# A nanobody against a flavin reductase

We began with a 121-residue nanobody modelled against a flavin reductase from Eubacteriales.

Target sequence: MAEFKNAEEMLKNYTTHGCFVVAGERPNVMTASWGFFGEMWGKKVVVVPVRDSRFTKGIIDEKQEFTLCVPFGDKYKKELLYCGTKSGRDCDKVKDLSLKITPAKKVNTYVIDGCGAYYECKVLQVMNFSGQEISPFVKKAYGEKPDYHNFYFAEIVEEY

Starting nanobody: QVQLQESGGGLVQAGGSLRLSCAASRSIDNIIMNNWYRQPPGMQRELVATIIKDRFTFYADSVKGRFTISRDRARNTVYLQMNSLKPEDTGVYYCNAVRQASIFAREEDYWGQGTQVTVSS

A model of the two together, with the target as the first chain:
């Protein structure tokens, strides 16, 4: 059975302020407030939902790598709000927030210093609702003019 | 159709102040943030200030300490107070409101037409 460091705190973040998703060379940063983690295909896997409209989607689709940076408690609450609200298409969030970044160990992007846990991830599979019959519950949750999520199933290749 | 209209621009000497207003023609529900952008002569438009959910403000480094963004919900108006103006603050200032009907809905942008600010040395 795969062991996840800081699993309890990671789940707290999904229900409070979210986590940073970092991708690409600049890098780009967004906030994810949903996620799953577990074992799948004999690997430690995280599933990160990314809305179709997010600038980050295109970057991850191209690079197939990202980091998940988990602040603990109220650390980075304001920054997570910013990264979850502003698009990297329109601004450089690392510069805007004066975030300190360090090169990741196993993937070609960065981590955001000062978080409590880090997951470096390589994409295994992307799933979405395209071509699927969507249940009444999900249709209601997204409402009109939906911005459906893409679900990135990614192997955790480094954790600290 | 909701329209945003900027006002308060004009010619001012360096060191002076201006207050820009961005009024909506009617109330817009579910605004998640308001922004001010500027486009200096011959340059790309750049973000100046952001206010998210009336609580959290963010500023470009070039204007921190000099500019203040605020929102008056009762008047459907967003302000940009600009103090200690410099010639490099010259440009067309645009307001922007971003609406999201729910957390899973696509975002919708509303833009003003822009107002000229000219800071003479």
């Amino acid at each position: 059975m795969a062991e996840f460091k800081n699993a309890e705190e990671m789940l707290k973040n999904y229900t409070t302020h979210g986590c940073f998703v970092v991708a690409g060379e600049r890098p780009n940063v967004m906030t994810a407030s949903w996620g799953f983690f577990g074992e799948m295909w004999g690997k430690k896997v995280v599933v990160v939902p990314v809305r179709d409209s997010r600038f980050t989607k295109g970057i991850i689709d191209e690079k197939q790598e990202f980091t998940l940076c988990v602040p603990f408690g109220d650390k980075y609450k304001k920054e997570l709000l910013y990264c979850g609200t502003k698009s990297g298409r329109d601004c450089d969030k690392v510069k805007d927030l004066s975030l300190k970044i360090t090169p990741a160990k196993k993937v070609n992007t960065y981590v955001i210093d000062g978080c409590g846990a880090y997951y470096e991830c390589k994409v295994l599979q992307v799933m979405n609702f395209s071509g699927q019959e969507i249940s009444p519950f999900v249709k209601k949750a997204y409402g009109e003019k939906p911005d459906y999520h893409n679900f990135y199933f990614a192997e955790i290749v480094e954790e600290y | 159709q909701v329209q945003l209209q900027e006002s308060g621009g004009g010619l001012v000497q360096a060191g002076g102040s201006l207050r820009l207003s961005c009024a909506a023609s009617r109330s817009i529900d579910n605004i998640i943030m308001n922004n001010w952008y500027r486009q200096p002569p011959g340059m790309q438009r750049e973000l100046v200030a952001t206010i998210i959910k009336d609580r959290f403000t963010f500023y470009a480094d070039s204007v921190k300490g000099r500019f203040t963004i605020s929102r008056d919900r009762a008047r459907n108006t967003v302000y940009l107070q600009m103090n200690s103006l410099k010639p490099e603050d010259t440009g067309v200032y645009y307001c922007n409101a971003v609406r999201q009907a729910s957390i899973f809905a696509r975002e919708e942008d509303y833009w003003g037409q822009g107002t000229q600010v000219t800071v003479s040395s």

Numbering ran sequentially along each chain, with no antibody scheme. The binder's CDR2 lay against the target's helical face, from Lys77 to Thr85, with CDR1 nearby at Thr85 and Lys86. CDR3 placed Phe104 among the target's Trp34, Ala141, Tyr142 and His149, while the binder's Arg106 and Glu108 formed salt bridges.

Every structure and every gain or loss in binding here was a prediction, computed rather than measured. At each step, a script changed several binder residues in the reference, the best design so far.

## CDR3 and the helical face

Step 1 made Asp29Pro, Thr57Ile, Ile103Pro and Ala105Ser. Thr57 had a backbone hydrogen bond to the target's Lys78, Ile103 and Ala105 grazed its Arg51, and Asp29 had no steady partner. The variant scored above the start and became the reference. Ser105 gained a backbone hydrogen bond to Arg51, and the binder's Tyr37 bonded to the target's Tyr82, although Ile57 only brushed Lys78 and other contacts lapsed. The prolines, without steady contacts, may have helped by stiffening their loops.

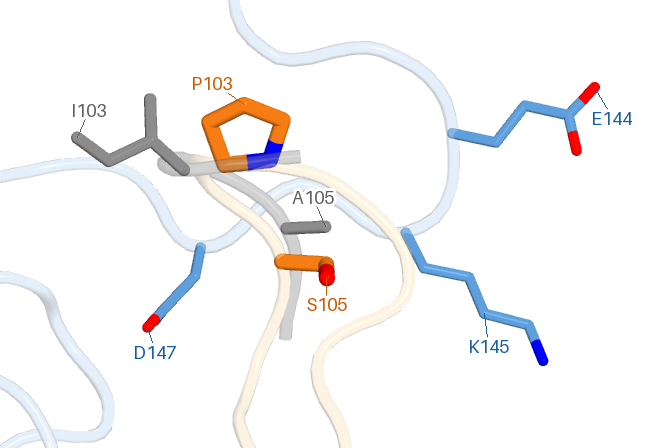
Ala105Ser and Ile103Pro near the target's Glu144, Lys145 and Asp147, with old side chains gray, new ones orange and target residues blue. These views use one predicted model apiece and draw its polar contacts as dashes; the text goes by what most predictions agree on, which may be fewer bonds.

Step 2 brought Phe56Tyr, Phe58Met and Ala101Glu. Phe56 had rested on the target's Lys77 and Leu81, Phe58 on Lys78 and Leu97, and Ala101 had been free. This design was superior by the score and was carried forward. Tyr56 kept the same partners, Met58 added Tyr82, and Glu101 formed a salt bridge with Lys145. Flexible methionine perhaps fitted the helix better than a rigid ring.

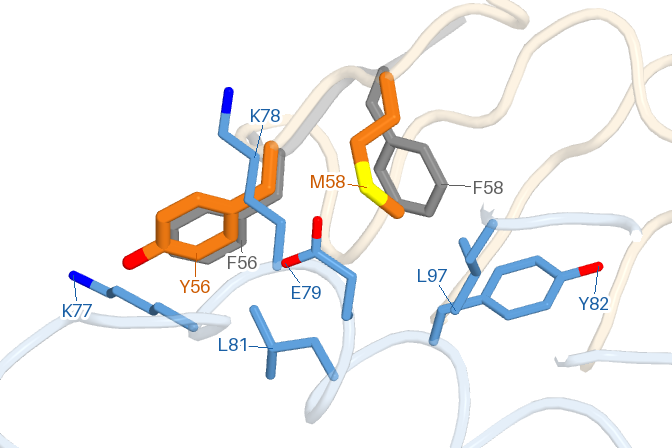
Phe58Met and Phe56Tyr beside the target's Lys77, Lys78, Leu81, Tyr82 and Leu97.

Step 3 combined Asn34Leu, Ile52Met and Ser102Gly. Ile52 had packed against the target's Leu81 and Tyr82, Ser102 had skimmed Tyr142, and Asn34 had no lasting contact. Scoring above the reference, the variant replaced it. Met52 also reached Lys78 and Met58 picked up Glu79, while Leu34 and Gly102 stayed clear and Glu101 lost its salt bridge. Broader packing on the helix plausibly outweighed that loss.

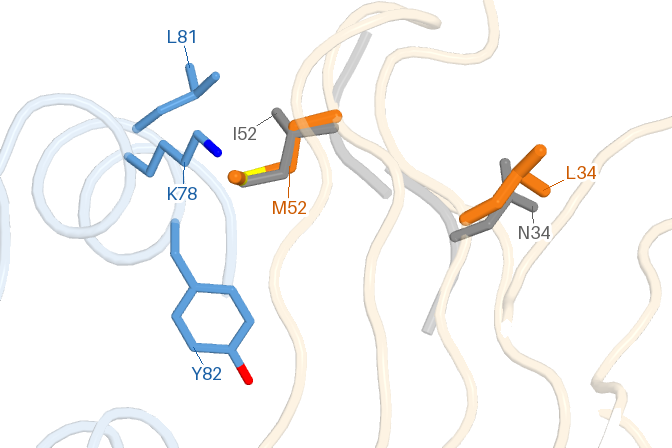
Ile52Met and Asn34Leu, with the target's Lys78, Leu81 and Tyr82.

Step 4 tried Met52Ile, Met58Leu and Ser105Gly. The methionines had together covered the target's Lys78, Glu79, Leu81, Tyr82 and Leu97, and Ser105 had bonded to Arg51. The result scored below the reference and was dropped. Ile52 lost Lys78 and Leu58 lost Glu79 and Tyr82, suggesting that branched chains lacked the reach. Gly105 kept the backbone bond, but the binder's Arg106 left the target's Ser53.

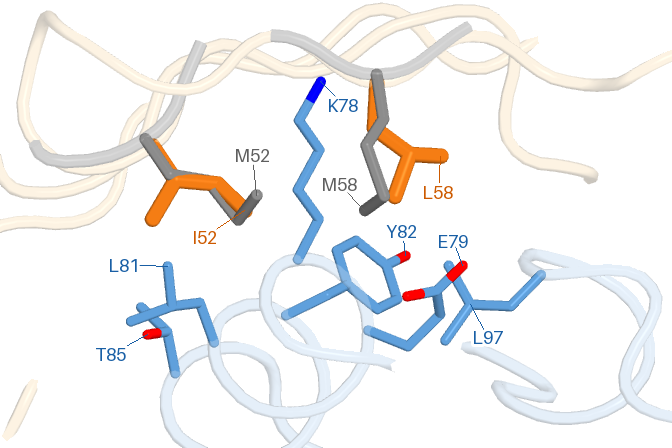
Met58Leu and Met52Ile against the target's Lys78, Glu79, Leu81, Tyr82 and Leu97.

## Around the target's Trp34 and Tyr142

Step 5 introduced Met58Asp, Val98Gln and Phe104Met. Met58 had lain on the helical face, Val98 had grazed the target's Thr85 and Lys86, and Phe104 had filled its pocket beside Trp34, bonding backbone to backbone with Asp147. The variant was far inferior by the score and was discarded. With no reliable placement, we could only suspect the missing ring or the new charge beside the target's Glu79.

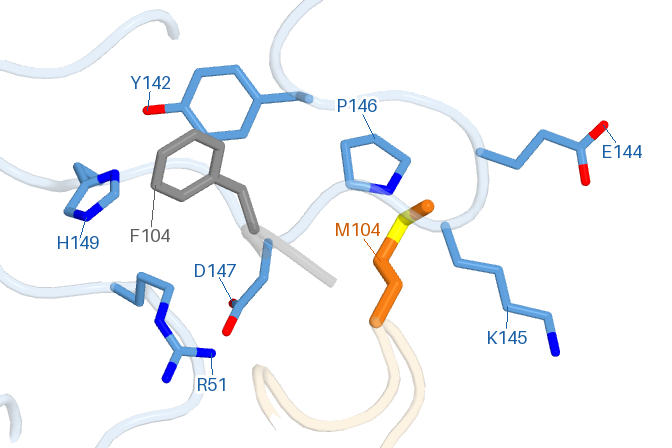
Phe104Met overlaid on the reference pose, near the target's Arg51, Tyr142, Asp147 and His149.

In step 6 came Ile32Tyr, Met52Tyr and Phe104Ile. Ile32 had touched the target's Thr85, Met52 the helix around Leu81, and Phe104 the pocket. This scored far below the reference, which stood. The model could not place the binder with confidence; the tyrosines may have crowded the helix.

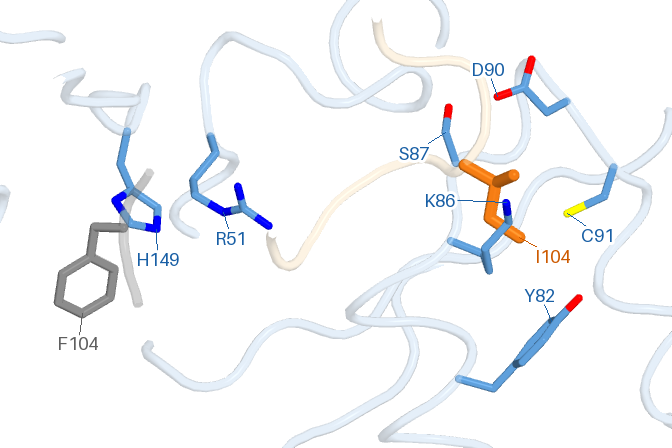
Phe104Ile overlaid on the reference pose, with the target's Arg51, Tyr82, Lys86 and His149.

Step 7 made Met52Gln, Ser105Asn and Arg106Gln, where the old residues had met the target's helix, Arg51 and Ser53 respectively. By the score it was far inferior, and it was set aside. No dependable pose emerged, though a polar amide might suit Leu81 and Tyr82 poorly.

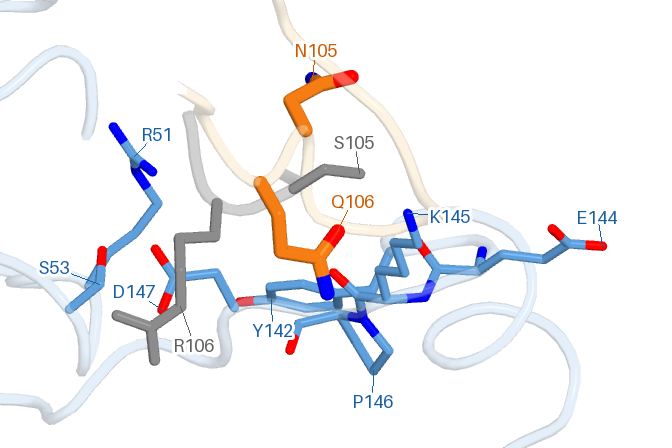
Arg106Gln and Ser105Asn overlaid on the reference pose, near the target's Arg51, Ser53 and Asp147.

Step 8 stayed within CDR3: Val98Gly, Phe104Asn, Ser105Gly and Asp109Tyr. Val98 had brushed the target's Thr85 and Lys86, Phe104 and Ser105 had held the pocket and Arg51, and Asp109 had paired with Lys86. The design scored far below the reference and went no further. Its pose was uncertain, perhaps because a ring and a salt bridge went together while glycines loosened the loop.

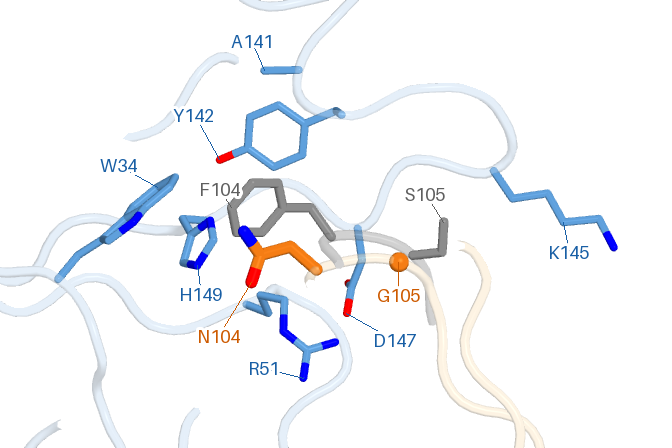
Phe104Asn and Ser105Gly overlaid on the reference pose, among the target's Trp34, Arg51, Tyr142 and His149.

Step 9 joined Met33Arg, Phe104Tyr and Arg106Tyr. Met33 had packed on the target's Tyr82, Thr85 and Lys86, Phe104 in the pocket, and Arg106 on Ser53. Far inferior by the score, it was rejected. The model settled on no convincing arrangement; arginine beside Lys86 could have been repelled.

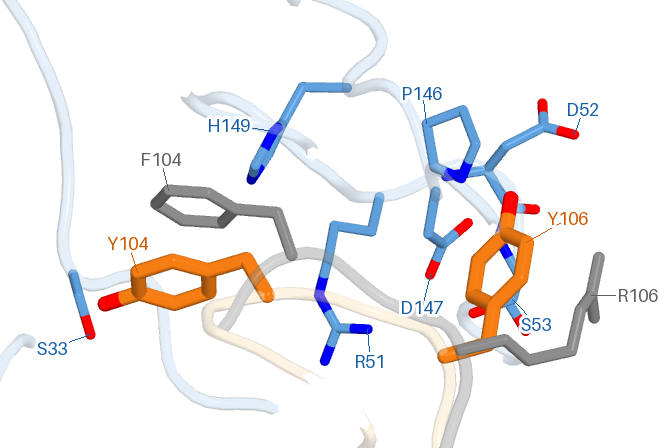
Phe104Tyr and Arg106Tyr overlaid on the reference pose, near the target's Arg51, Ser53, Asp147 and His149.

## CDR1 and the target's Tyr82 and Lys86

Step 10 tested Asn35Tyr, Tyr56Asp and Ser105Tyr. Asn35 had lightly touched the target's Tyr82 and Lys86, Tyr56 had covered Lys77, Lys78 and Leu81, and Ser105 had bonded to Arg51. It scored below the reference and was not kept. Tyr35 packed on Tyr82 and Lys86, apparently at the expense of the binder's Met33. Asp56 retained only Lys78, and Tyr105 lost the bond. The lysines seemed to offer packing surface as well as charge.

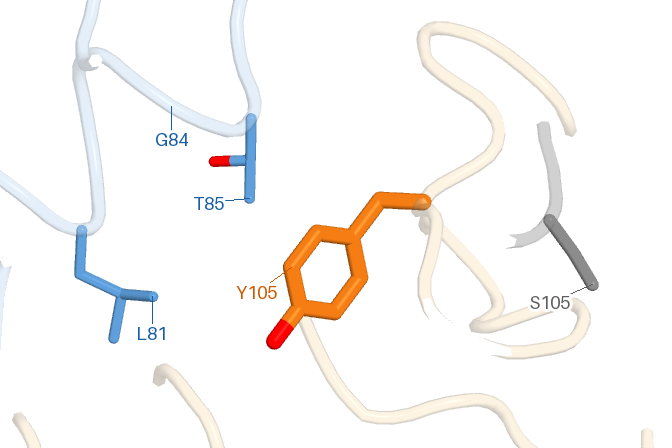
Ser105Tyr, with the old binder overlaid on the new pose, and the target's Leu81, Gly84 and Thr85.

Step 11 made Ile32Leu, Asn35His, Val98Thr and Phe104Thr. Ile32 had rested on the target's Thr85, Asn35 and Val98 had skimmed Lys86, and Phe104 had occupied the pocket. The variant scored far below the reference and was abandoned. No trustworthy complex came back; threonine was possibly too small to stand in for the ring.

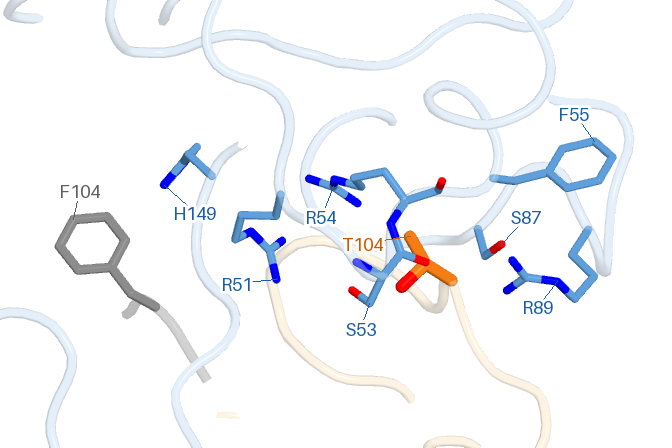
Phe104Thr overlaid on the reference pose, with the target's Arg51, Ser53, Arg54 and His149.

Step 12 brought Met33Phe, Thr50Ile, Ile57Ala and Glu108Arg. Met33 had spanned the target's Tyr82, Thr85 and Lys86, and Ile57 by now had a backbone bond to Lys78. Thr50 had grazed Tyr82, and Glu108 Lys145. This was far inferior by the score, so the reference remained. Without a confident placement, crowding at Tyr82 and repulsion from Lys145 were only guesses.

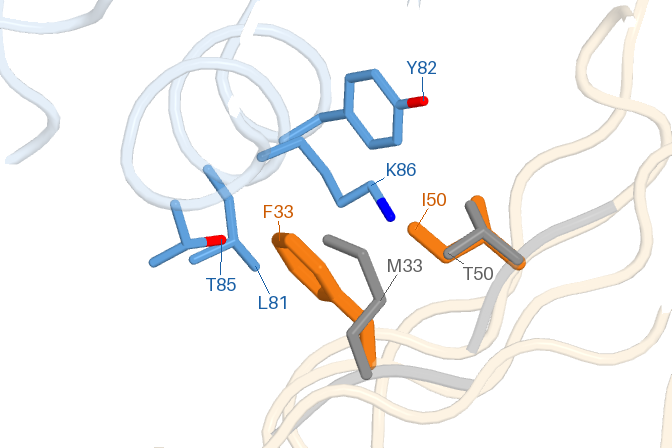
Met33Phe and Thr50Ile beside the target's Leu81, Tyr82, Thr85 and Lys86.

## The pocket and its charged surroundings

Step 13 tried Tyr56Arg, Phe104Tyr and Asp109Lys. Tyr56 had lain on the helix, Phe104 in the pocket, and Asp109 between the target's Lys86 and the like-charged Asp90. The design scored below the reference and was dropped. The binder shifted, with Lys109 and its framework Arg45 forming salt bridges to Asp90. Arg56 kept only Leu81, Tyr104 lost Ala141 and His149, and CDR1 lost packing. The new charge pairs apparently did not repay those losses.

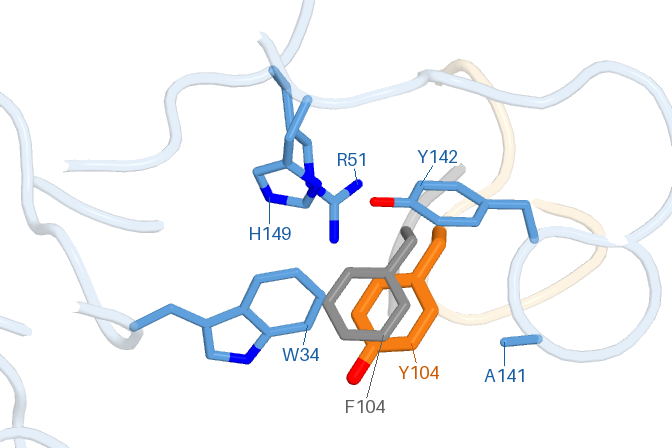
Phe104Tyr among the target's Trp34, Arg51, Ala141, Tyr142 and His149.

Step 14 combined Asn35Gln, Met52Leu and Phe104Trp. Asn35 had brushed the target's Tyr82 and Lys86, Met52 had covered Lys78, Leu81 and Tyr82, and Phe104 had held the pocket. It proved inferior by the score and was left behind. Gln35 hydrogen-bonded to Tyr82 and Lys86, Trp104 added Arg51, and Leu52 traded Lys78 for Thr85. However, the binder's Leu47 lost the target's Tyr82 and Asp96, and Tyr56 lost Lys77, which may have cost more.

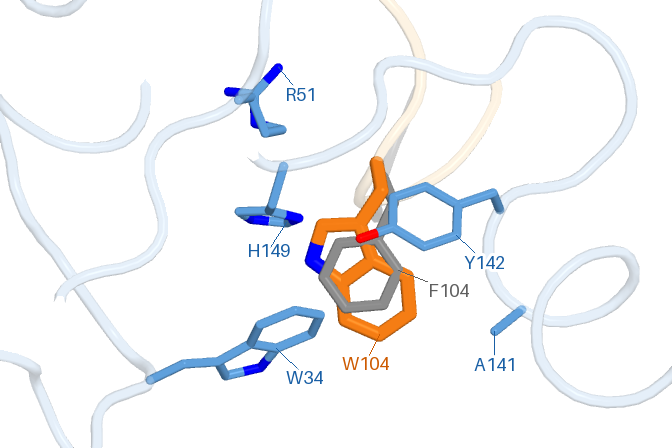
Phe104Trp with the target's Trp34, Arg51, Ala141, Tyr142 and His149.

Step 15 made Asn35His, Arg106Gly and Asp109Glu. Asn35 had grazed the target's Tyr82 and Lys86, Arg106 had leaned on Ser53, and Asp109 had paired with Lys86. The variant scored far below the reference and was discarded. The pose moved, and none of the new residues held a steady contact. Keeping the negative charge was evidently not enough to keep the salt bridge in this combination.

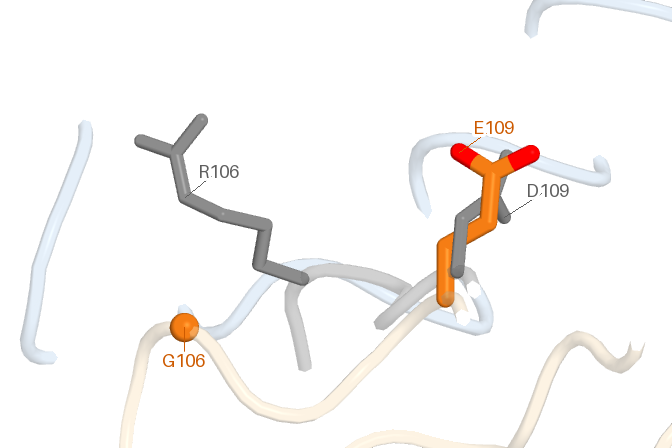
Arg106Gly and Asp109Glu, with the old binder overlaid on the new pose and no target residue near enough to draw.

Step 16 introduced Asn96Gln, Val98Tyr, Ser105Lys and Asp109Tyr. The binder's Asn96 and Asp109 had both engaged the target's Lys86, Val98 had skimmed it, and Ser105 had bonded to Arg51. By the score this was far inferior, and it was not retained. Gln96 and Lys105 kept their bonds, Lys105 added one to the backbone of Glu144, and Tyr98 packed on Thr85. The Lys86 salt bridge and Leu47's bond to the target's Asp96 disappeared, which may only partly explain so large a fall.

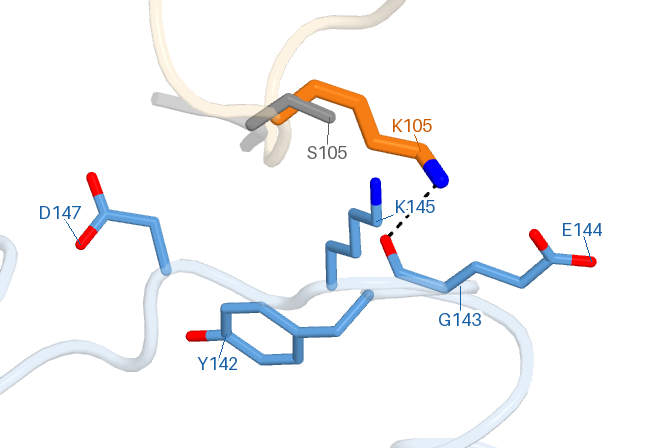
Ser105Lys near the target's Tyr142, Glu144, Lys145 and Asp147.

## Backbone bonds and neighboring side chains

Step 17 tested Ile57Tyr, Phe104Ile and Ser105Gly, where the old backbones had bonded to the target's Lys78, Asp147 and Arg51 respectively. It scored below the reference, which stayed in place. Tyr57 and Gly105 preserved their bonds. Ile104 still packed in the pocket and bonded to Arg51, but lost His149 and Asp147, suggesting an incomplete fit. The binder's Arg106 also left Ser53.

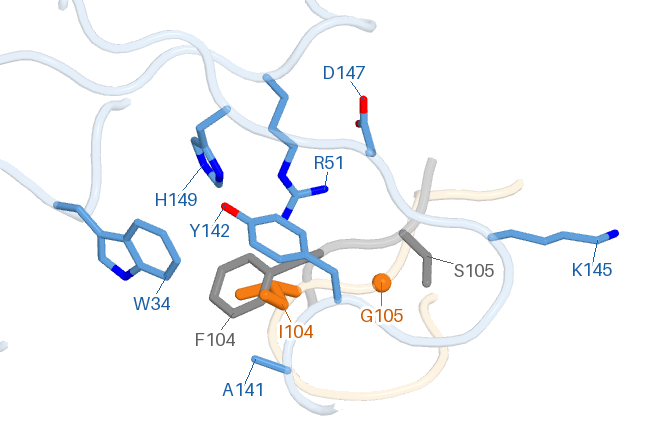
Phe104Ile and Ser105Gly among the target's Trp34, Arg51, Tyr142, Asp147 and His149.

Step 18 made Ile32Leu, Met52Ile and Ser105Gly. Ile32 had touched the target's Thr85, Met52 its Lys78, Leu81 and Tyr82, and Ser105 its Arg51. The design scored far below the reference and was rejected. Leu32 and Gly105 kept their partners, while Ile52 lost Lys78 and Arg106 lost Ser53. Step 4 had suffered those losses too, so the contacts did not explain the steeper drop.

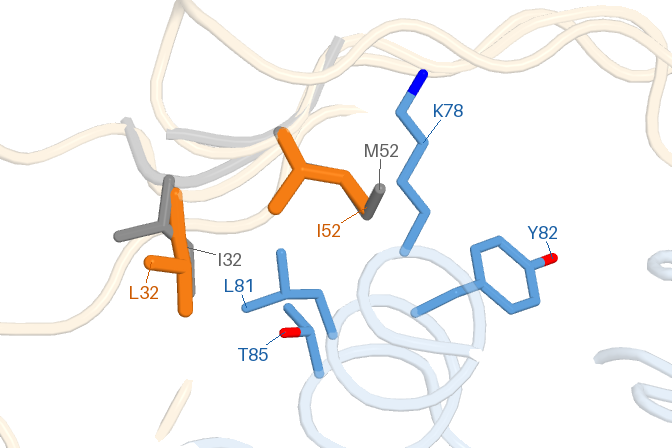
Met52Ile and Ile32Leu against the target's Lys78, Leu81, Tyr82 and Thr85.

## What the target asked of a binder

The best design came from step 3 and carried all the changes of steps 1 to 3. It scored far above the start, with a confidently predicted interface.

Final nanobody: QVQLQESGGGLVQAGGSLRLSCAASRSIPNIIMLNWYRQPPGMQRELVATIMKDRYIMYADSVKGRFTISRDRARNTVYLQMNSLKPEDTGVYYCNAVRQEGPFSREEDYWGQGTQVTVSS

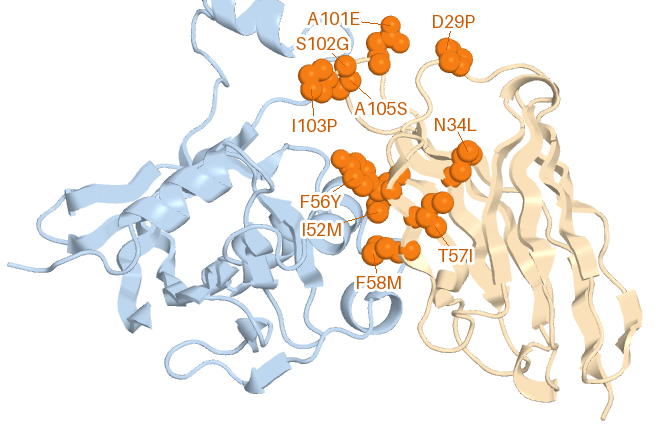
The final complex, with the target pale blue, the binder pale orange and side chains differing from the start as orange spheres.

Because changes always came in groups, these lessons were inferences. On the target's helical face, the predictions favored long, flexible, nonpolar side chains at binder positions 52 and 58, with an aromatic at 56. The binder's Ile32 and Met33 extended that packing to Thr85 and Lys86, supported by framework Tyr37 and Leu47 at Tyr82.

In the pocket of Trp34, Ala141, Tyr142 and His149, they favored phenylalanine at binder position 104; every variant replacing it scored lower. Nearby, the binder's small Ser105 and acidic Glu107 engaged Arg51, and Arg106 rested on Ser53. The target's Lys86 was best served by the binder's Asn96 and Asp109.

The predictions argued against branched replacements for the CDR2 methionines, charges at binder positions 33, 56 and 58, and adding contacts at the expense of the existing packing and backbone bonds.